The target is the twin-arginine translocation pathway signal protein from Mycobacteriales, or possibly one domain of it.

Target sequence: MAAAGTAYATVYRDDVATSAESAHDVVAAADDGTVALLSYSPKSLDADLAKGQSHLTGQFLTYYKEFTTKVVKPAATENNVETKAQVIRSAVSRLSADDAQVLSFVNQSTTSKTKPEPELTSSSVKISLQRVNGEWLISSFDPV

Starting binder sequence: QEEEEEEELEELAARLARALMSGDFEEFEEAFEEAKEEVENDEEADFLEFTLKFARLFFPGLFQ

In silico complex, binder last:
């Protein structure tokens, strides 16, 4: 009873206190961050990975830095991997004053040394965002 | 302690990177399972889950 009432009051009040402007900002941050996270090319790899980092916060940022520096960069360079992401559709599934979730459908077009013809892939992802110093940053990115 | 934990993550990442550089996702999964048996703390376990989750997203066309 109390836990359910507290959750309702928190979610309902936050939704009322957060405007369509906040929902628009959250979707834009999720879309921009998703494209930045899942797009890179050998020509601009360092810049692309740094751009992805700039959209992130928390422990996710820490793991992203390690993963991209130590795994993605060597492998993408060795195999000449290029991928571009496009958000097809996204929608806010939860919105509060400092936390949000967005469900997104994302397409990627990828080429590599051994597969020079573009391959299209699609993913569904749940994106969690936190508001840090007035900015919405991605705190988790979970395929669904 | 922090520096030691960072070096352990770097070694783990390097092992997984070498497997991915082979271009064989099945070899990556095998290296992942071996690394999973060697996990000694929550940070290593979380990083392994992160890496498995994102390898297919970051290299979607690289593997058969």
């Amino acid at each position: 009873m109390a836990a359910a009432g507290t959750a309702y009051a928190t979610v309902y009040r936050d939704d009322v206190a957060t405007s369509a402007e906040s929902a628009h900002d959250v979707v834009a941050a999720a879309d921009d961050g998703t494209v930045a996270l899942l797009s890179y090319s050998p020509k601009s790899l360092d810049a692309d990975l740094a751009k992805g980092q700039s959209h992130l916060t928390g422990q996710f940022l820490t793991y992203y830095k390690e993963f991209t520096t130590k795994v993605v960069k060597p492998a993408a360079t060795e195999n000449n991997v290029e991928t571009k992401a496009q958000v097809i559709r996204s929608a806010v599934s939860r919105l509060s004053a400092d936390d949000a979730q967005v469900l997104s459908f994302v397409n990627q077009s990828t080429t590599s040394k051994t597969k020079p013809e573009p391959e299209l892939t699609s993913s569904s992802v749940k994106i969690s965002l936190q508001r840090v110093n007035g900015e919405w940053l991605i705190s988790s990115f979970d395929p669904v | 302690q922090e520096e030691e934990e960072e070096e352990e993550l770097e070694e783990l990442a390097a092992r997984l990177a070498r497997a991915l550089m082979s271009g064989d996702f099945e070899e990556f999964e095998e290296a992942f399972e071996e690394a999973k048996e060697e996990v000694e703390n929550d940070e290593e376990a979380d990083f392994l889950e992160f890496t498995l989750k994102f390898a297919r997203l970051f290299f979607p066309g690289l593997f058969q």

All structures and changes in binding described here are predicted by computation, and none is measured.

## Round 1: A13R and F59L

The starting design serves as the first template, the running best against which mutations are compared. Its A13 rests on target K70, and its loop residue F59 lies against target V72, A75, A76 and V81. Together, A13R and F59L are predicted to be neutral, so the template stands. R13 forms a salt bridge with target E66 but sits near the like charge of K70, and these effects may cancel. L59 loses V81 yet seems to cover enough of the remaining nonpolar patch.

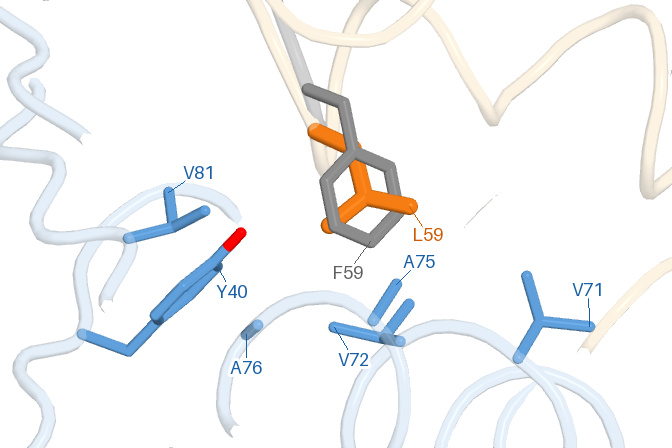
F59L beside target V72, A75, A76 and V81, with the old side chain in gray, the new one in orange and target residues in blue. Dashes in these pictures mark polar contacts in a single prediction; the description keeps to bonds found in a majority of the models.

## Round 2: K53E and L62I

Binder K53, in helix 3, makes a salt bridge with target D142 and touches P143, whereas binder L62 has no steady partner. The predicted effect of K53E with L62I is neutral, and neither is kept. E53 retains P143 but brings a negative charge close to D142, while I62 only grazes target N79 and V81. Tolerance of this charge reversal suggests that the salt bridge contributes little.

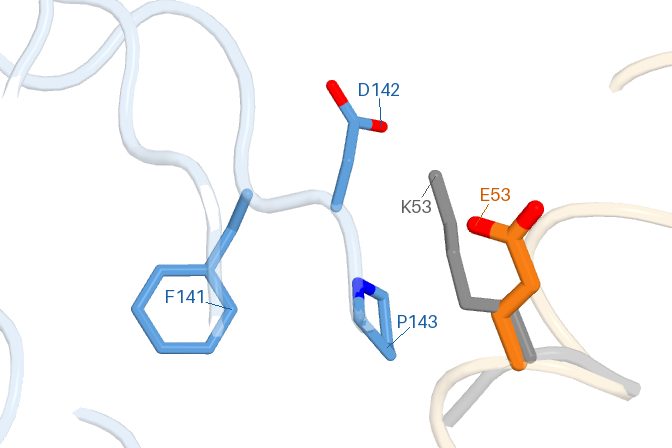
K53E next to target F141, D142 and P143.

## Round 3: A17R and D46N

A17, in binder helix 1, brushes target K70 and V71, and binder D46 leans on target Y63. Introducing A17R and D46N is predicted to be neutral, leaving the template unchanged. R17 hydrogen-bonds to the K70 backbone and lies against target V71 and P74, and N46 hydrogen-bonds to Y63. Binder F47, however, loses target F67, which may offset these gains.

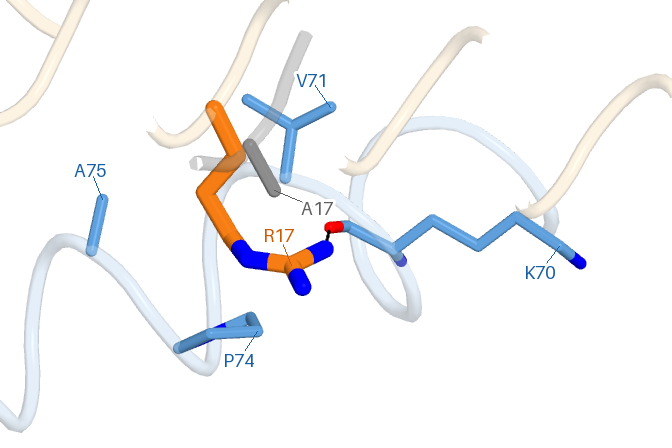
A17R with target K70, V71, P74 and A75.

## Round 4: F47N and F50W

F47N and F50W alter neighbouring rings on binder helix 3. F47 contacts target Y63, E66 and F67, and F50 sits among target F60, Y63, Y64 and F67. The pair is predicted to be neutral and is not adopted. The binder shifts, with N47 hydrogen-bonding to Y63 and W50 meeting target Q59, F60 and Y63. Binder F54 picks up Y64 and binder F59 picks up F67, so other rings may compensate for what is lost.

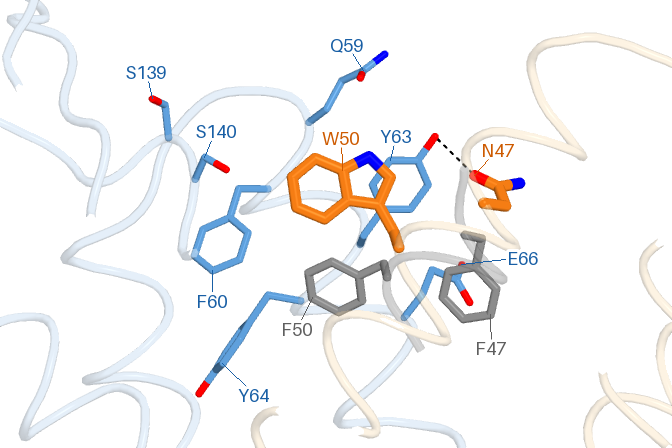
F47N and F50W near target Q59, F60, Y63, Y64 and E66.

## Round 5: E10D and F47M

Binder E10 forms a salt bridge with target K70 and a hydrogen bond involving backbone with target E66, whose charge it shares. E10D is paired with F47M, which replaces the ring lying on target Y63, E66 and F67. The prediction is again neutral, and the template remains. D10 keeps only the salt bridge, while M47 preserves the partners of phenylalanine. A flexible nonpolar side chain thus appears adequate at position 47.

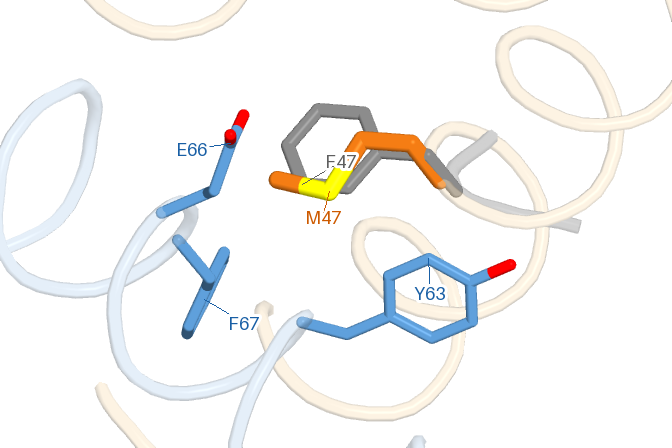
F47M against target Y63, E66 and F67.

## Round 6: F50I and F58T

F50I changes the binder residue seated among target F60, Y63, Y64 and F67. F58T changes one that contacts target L38, Y64, F67 and V72 and makes a backbone hydrogen bond with Y40. The combination is predicted to be deleterious and is discarded. No reliable binding geometry emerges, so new contacts cannot be assigned. Smaller, β-branched side chains may underfill these hydrophobic sites and suit the helix poorly, although either mutation could be responsible.

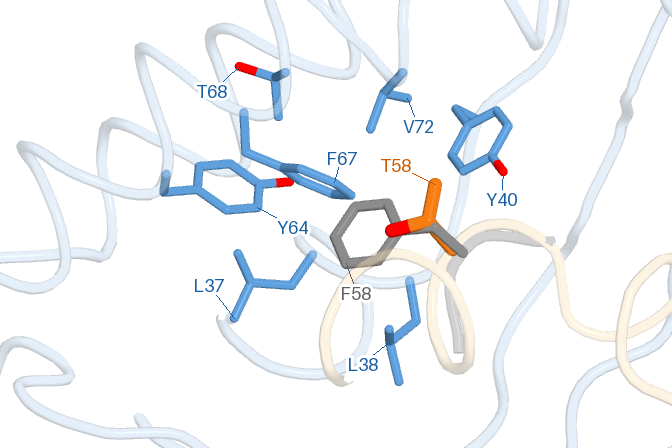
F58T amid target L38, Y40, Y64, F67 and V72.

## Round 7: F59Y and Q64W

Binder F59 covers target V72, A75, A76 and V81, and the terminal Q64 just reaches target K115. F59Y and Q64W are jointly predicted to be deleterious, and both are dropped. The binder cannot be placed with confidence. A tyrosine hydroxyl might be poorly accommodated on this nonpolar patch, but the bulky tryptophan cannot be excluded as the cause.

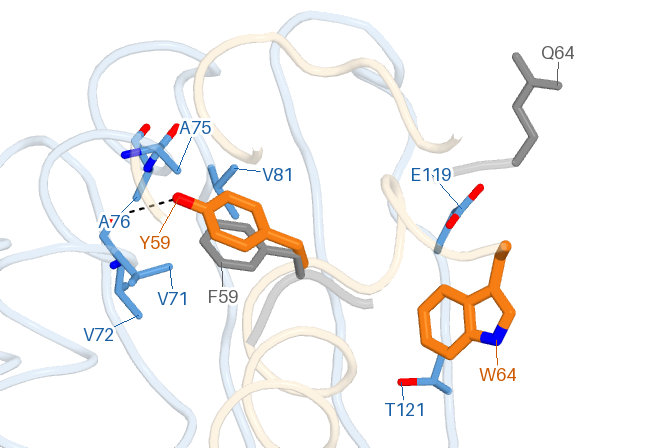
F59Y and Q64W with target V72, A75, V81, E119 and T121.

## Round 8: A13N and A55N

A13N and A55N replace binder alanines, the first resting on target K70 and the second lightly touching target F67. A deleterious effect is predicted, so the template is retained. The position of the binder is again too uncertain for contacts to explain the result. Asparagine favors helices much less than alanine does, and at position 55 it might also bring a polar amide against the hydrophobic surface.

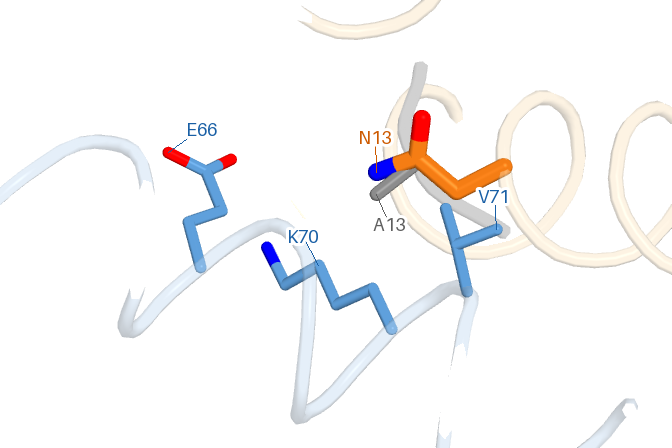
A13N near target E66, K70 and V71.

## Round 9: T51M and F58M

Binder T51 touches target F67, and binder F58 lies among target L38, Y64, F67 and V72. Substituting T51M and F58M is predicted to be neutral, and neither is carried forward. M51 stays on F67, while M58 contacts target Y40, F67 and V72 and preserves the backbone hydrogen bond. Binder F54 extends to target L37 and Y64, perhaps making up for the missing ring.

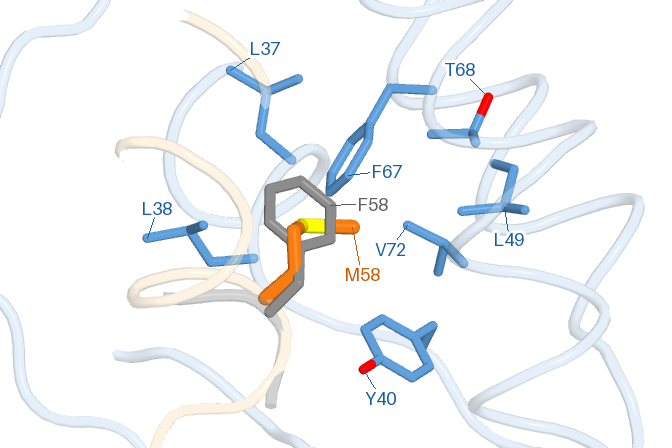
M58 from the F58M mutation among target L38, Y40, F67 and V72.

## Round 10: A13I and F54M

A13I replaces the binder alanine on target K70, and F54M replaces a helix 3 ring that contacts target F60, F67 and F141. This pair is predicted to be beneficial, and both mutations enter the template. I13 only grazes target V71, and M54 keeps F60 and F67 while losing F141. The contacts do not explain the gain. Methionine may fit more easily between the target's rings, but its contribution is not isolated.

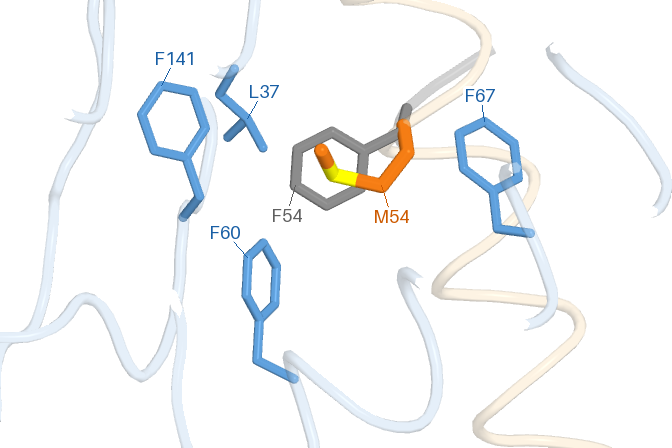
F54M with target L37, F60, F67 and F141.

## Round 11: E43M and F58L

In the new template, binder E43 has only a marginal contact with target Y63, and binder F58 lies against target L38, Y40, F67 and V72. E43M with F58L is predicted to be deleterious and is set aside. M43 remains marginal, and L58 loses V72, although binder M54 gains target Y64. Leucine may lack the reach of phenylalanine and methionine, both of which touch V72, though a cost from E43M is also possible.

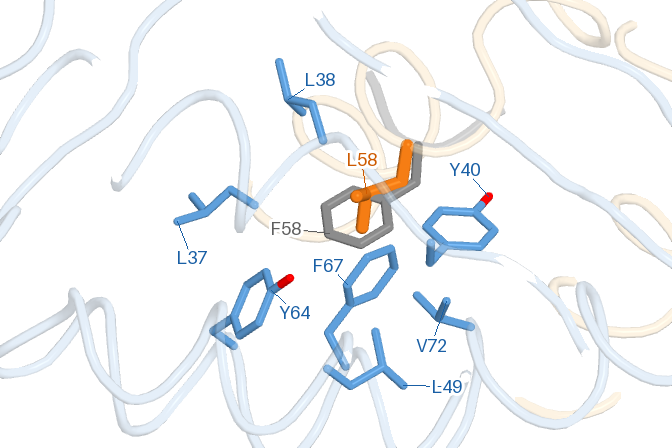
F58L beside target L38, Y40, F67 and V72.

## Round 12: M21I and M54F

M21, in binder helix 1, spans target P74, A75 and E78, and binder M54 sits on target F60 and F67. The prediction for M21I together with the reversion M54F is deleterious, so both methionines stay. I21 touches only A75, while F54 regains target F141. The result is consistent with a preference for methionine at position 54, but isoleucine could also fit poorly at position 21.

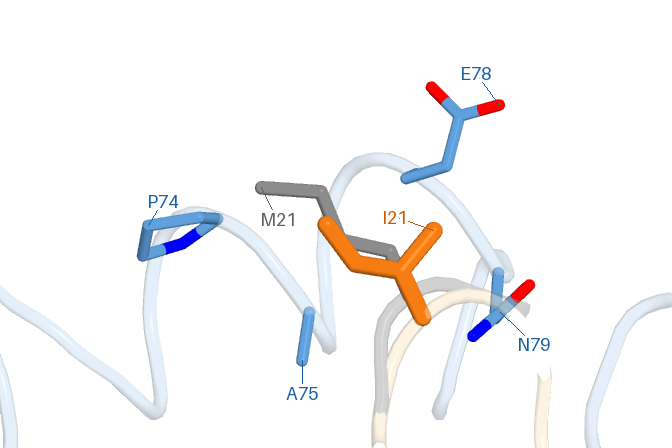
M21I near target P74, A75, E78 and N79.

## Round 13: M21T

M21T alone now shortens the binder side chain that spans target P74, A75 and E78. It is predicted to be neutral and is not retained. T21 contacts A75 and target N79, with a hydrogen bond to the latter involving backbone. The long methionine therefore seems dispensable, perhaps because the polar contact replaces its packing.

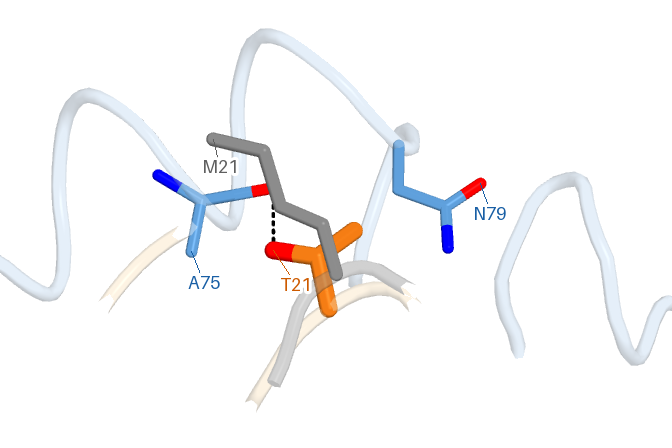
M21T with target A75 and N79, the old binder laid onto the new pose.

## Round 14: E43Y

E43Y places an aromatic ring where the binder's glutamate scarcely reaches target Y63. The mutation is predicted to be neutral, and the template keeps E43. Y43 lies against target T62 and Y63 and hydrogen-bonds to E66, while binder D46 gains a hydrogen bond to Y63. These additions may be worth little because they lie at the edge of the interface, where water competes for polar groups.

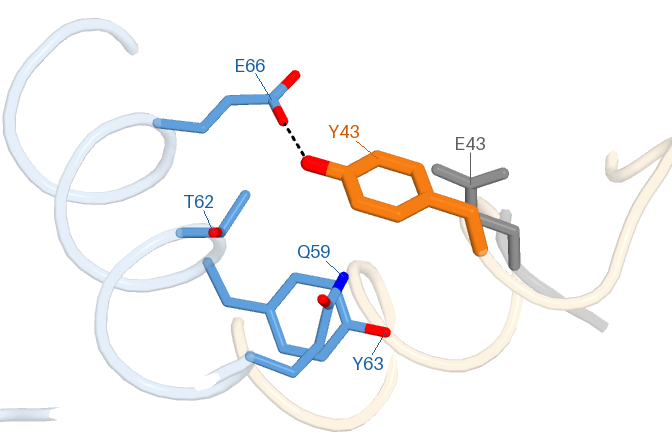
E43Y alongside target T62, Y63 and E66.

## Round 15: L57M and F59I

Binder L57 contacts target F141 and P143 and shares a backbone hydrogen bond with Q108, while binder F59 covers the target patch around V72 and A75. L57M and F59I are predicted to be deleterious together, and neither is kept. M57 retains its partners and adds target L38 and V125, but I59 makes only glancing contacts, and binder F58 loses its packing against target Y40. Since leucine at position 59 packs and is tolerated in round 1, the β-branched shape of isoleucine is a plausible cause.

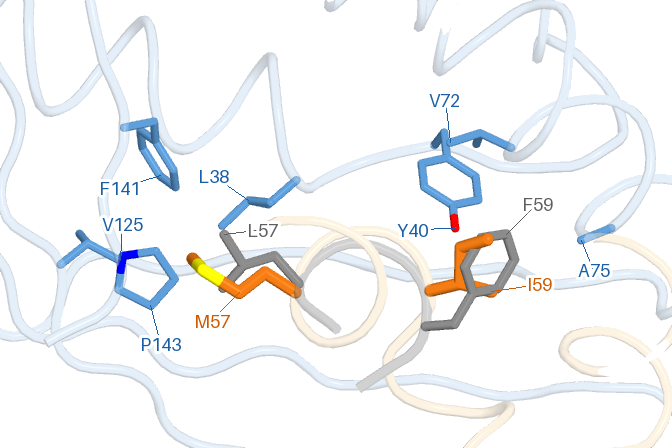
L57M and F59I with target L38, V72, A75, V125, F141 and P143.

## Round 16: M21S

M21S puts a small polar residue in place of the binder methionine on target P74, A75 and E78. It is predicted to be beneficial and joins the template. S21 touches only A75, but binder A17 now packs against target V71. Removing bulk may let helix 1 settle closer to the target, which the branched threonine and isoleucine might permit less readily.

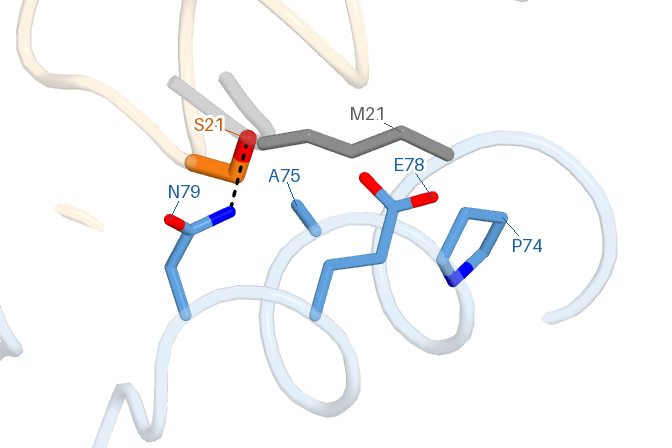
M21S beside target P74, A75, E78 and N79.

## Round 17: F47H

F47H exchanges the binder ring on target Y63, E66 and F67 for a smaller, polar one. The change is predicted to be strongly deleterious and is rejected. H47 hydrogen-bonds to E66 and keeps Y63 but loses F67, and binder K53 loses a hydrogen bond to the backbone of target F141. Reduced hydrophobic packing is a likely cause, as the tolerated methionine preserves F67. Asparagine also loses F67 without a predicted penalty in round 4, but on an earlier template, with F50W and a shifted pose.

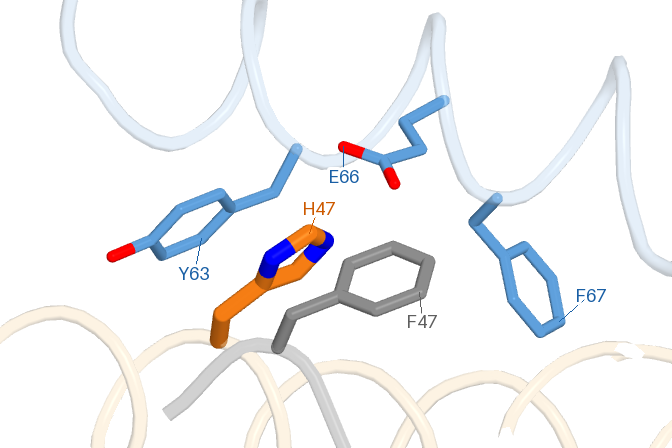
F47H against target Y63, E66 and F67.

## Round 18: D46E and T51I

Binder D46 rests on target Y63, and binder T51 on target F67. Combining D46E and T51I is predicted to be beneficial, and both pass into the template. The longer E46 hydrogen-bonds to Y63, and I51 bridges F67 and target V71. Binder K53 and L57 also gain packing against target D142 and V125, respectively. Isoleucine plausibly suits this nonpolar site better than threonine, though the two mutations cannot be credited separately.

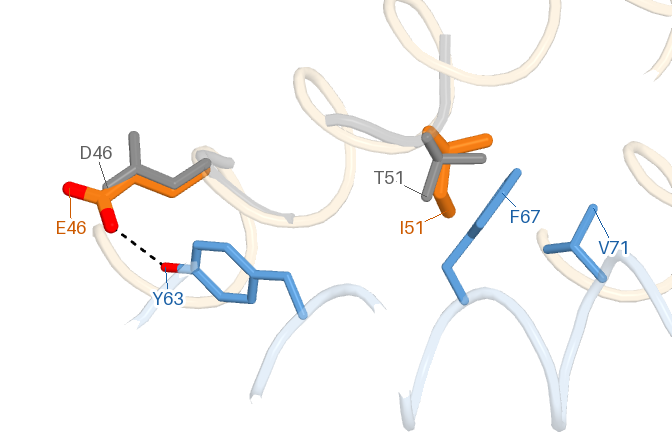
D46E and T51I with target Y63, F67 and V71.

## What the predictions favor

The best design overall is that of round 18, which carries A13I, M21S, D46E, T51I and F54M. Its modelled interface is confident, and its predicted binding is far better than that of the starting design.

Final binder sequence: QEEEEEEELEELIARLARALSSGDFEEFEEAFEEAKEEVENDEEAEFLEFILKMARLFFPGLFQ

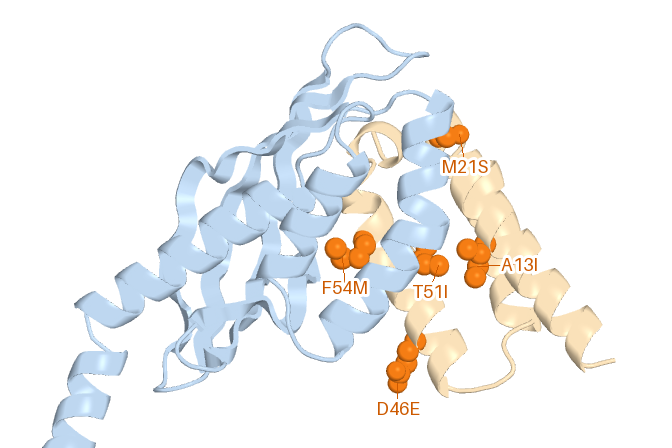
The final complex, with the target in pale blue, the binder in pale orange and side chains that differ from the start as orange spheres.

The predictions favor a hydrophobic face on binder helix 3 that covers target F60, Y63, Y64 and F67. The preferred set is F47, F50, I51, M54 and F58, with methionine tolerated at positions 47 and 58 in paired mutations. Binder L57 extends this face to target V125, F141 and P143, and phenylalanine or leucine at position 59 covers target V72 and A75. On helix 1, small residues such as A17 and S21 suit the target surface from V71 to N79.

Polar contacts appear secondary. Binder E46 supplies a hydrogen bond to target Y63, but the charge at position 53 and added bonds from positions 17 and 43 make little predicted difference. The clearest substitution to avoid is histidine at position 47. With less certainty, because they occur only in pairs, the predictions also disfavor isoleucine at position 50, threonine or leucine at 58, tyrosine or isoleucine at 59, and asparagine at 13 or 55.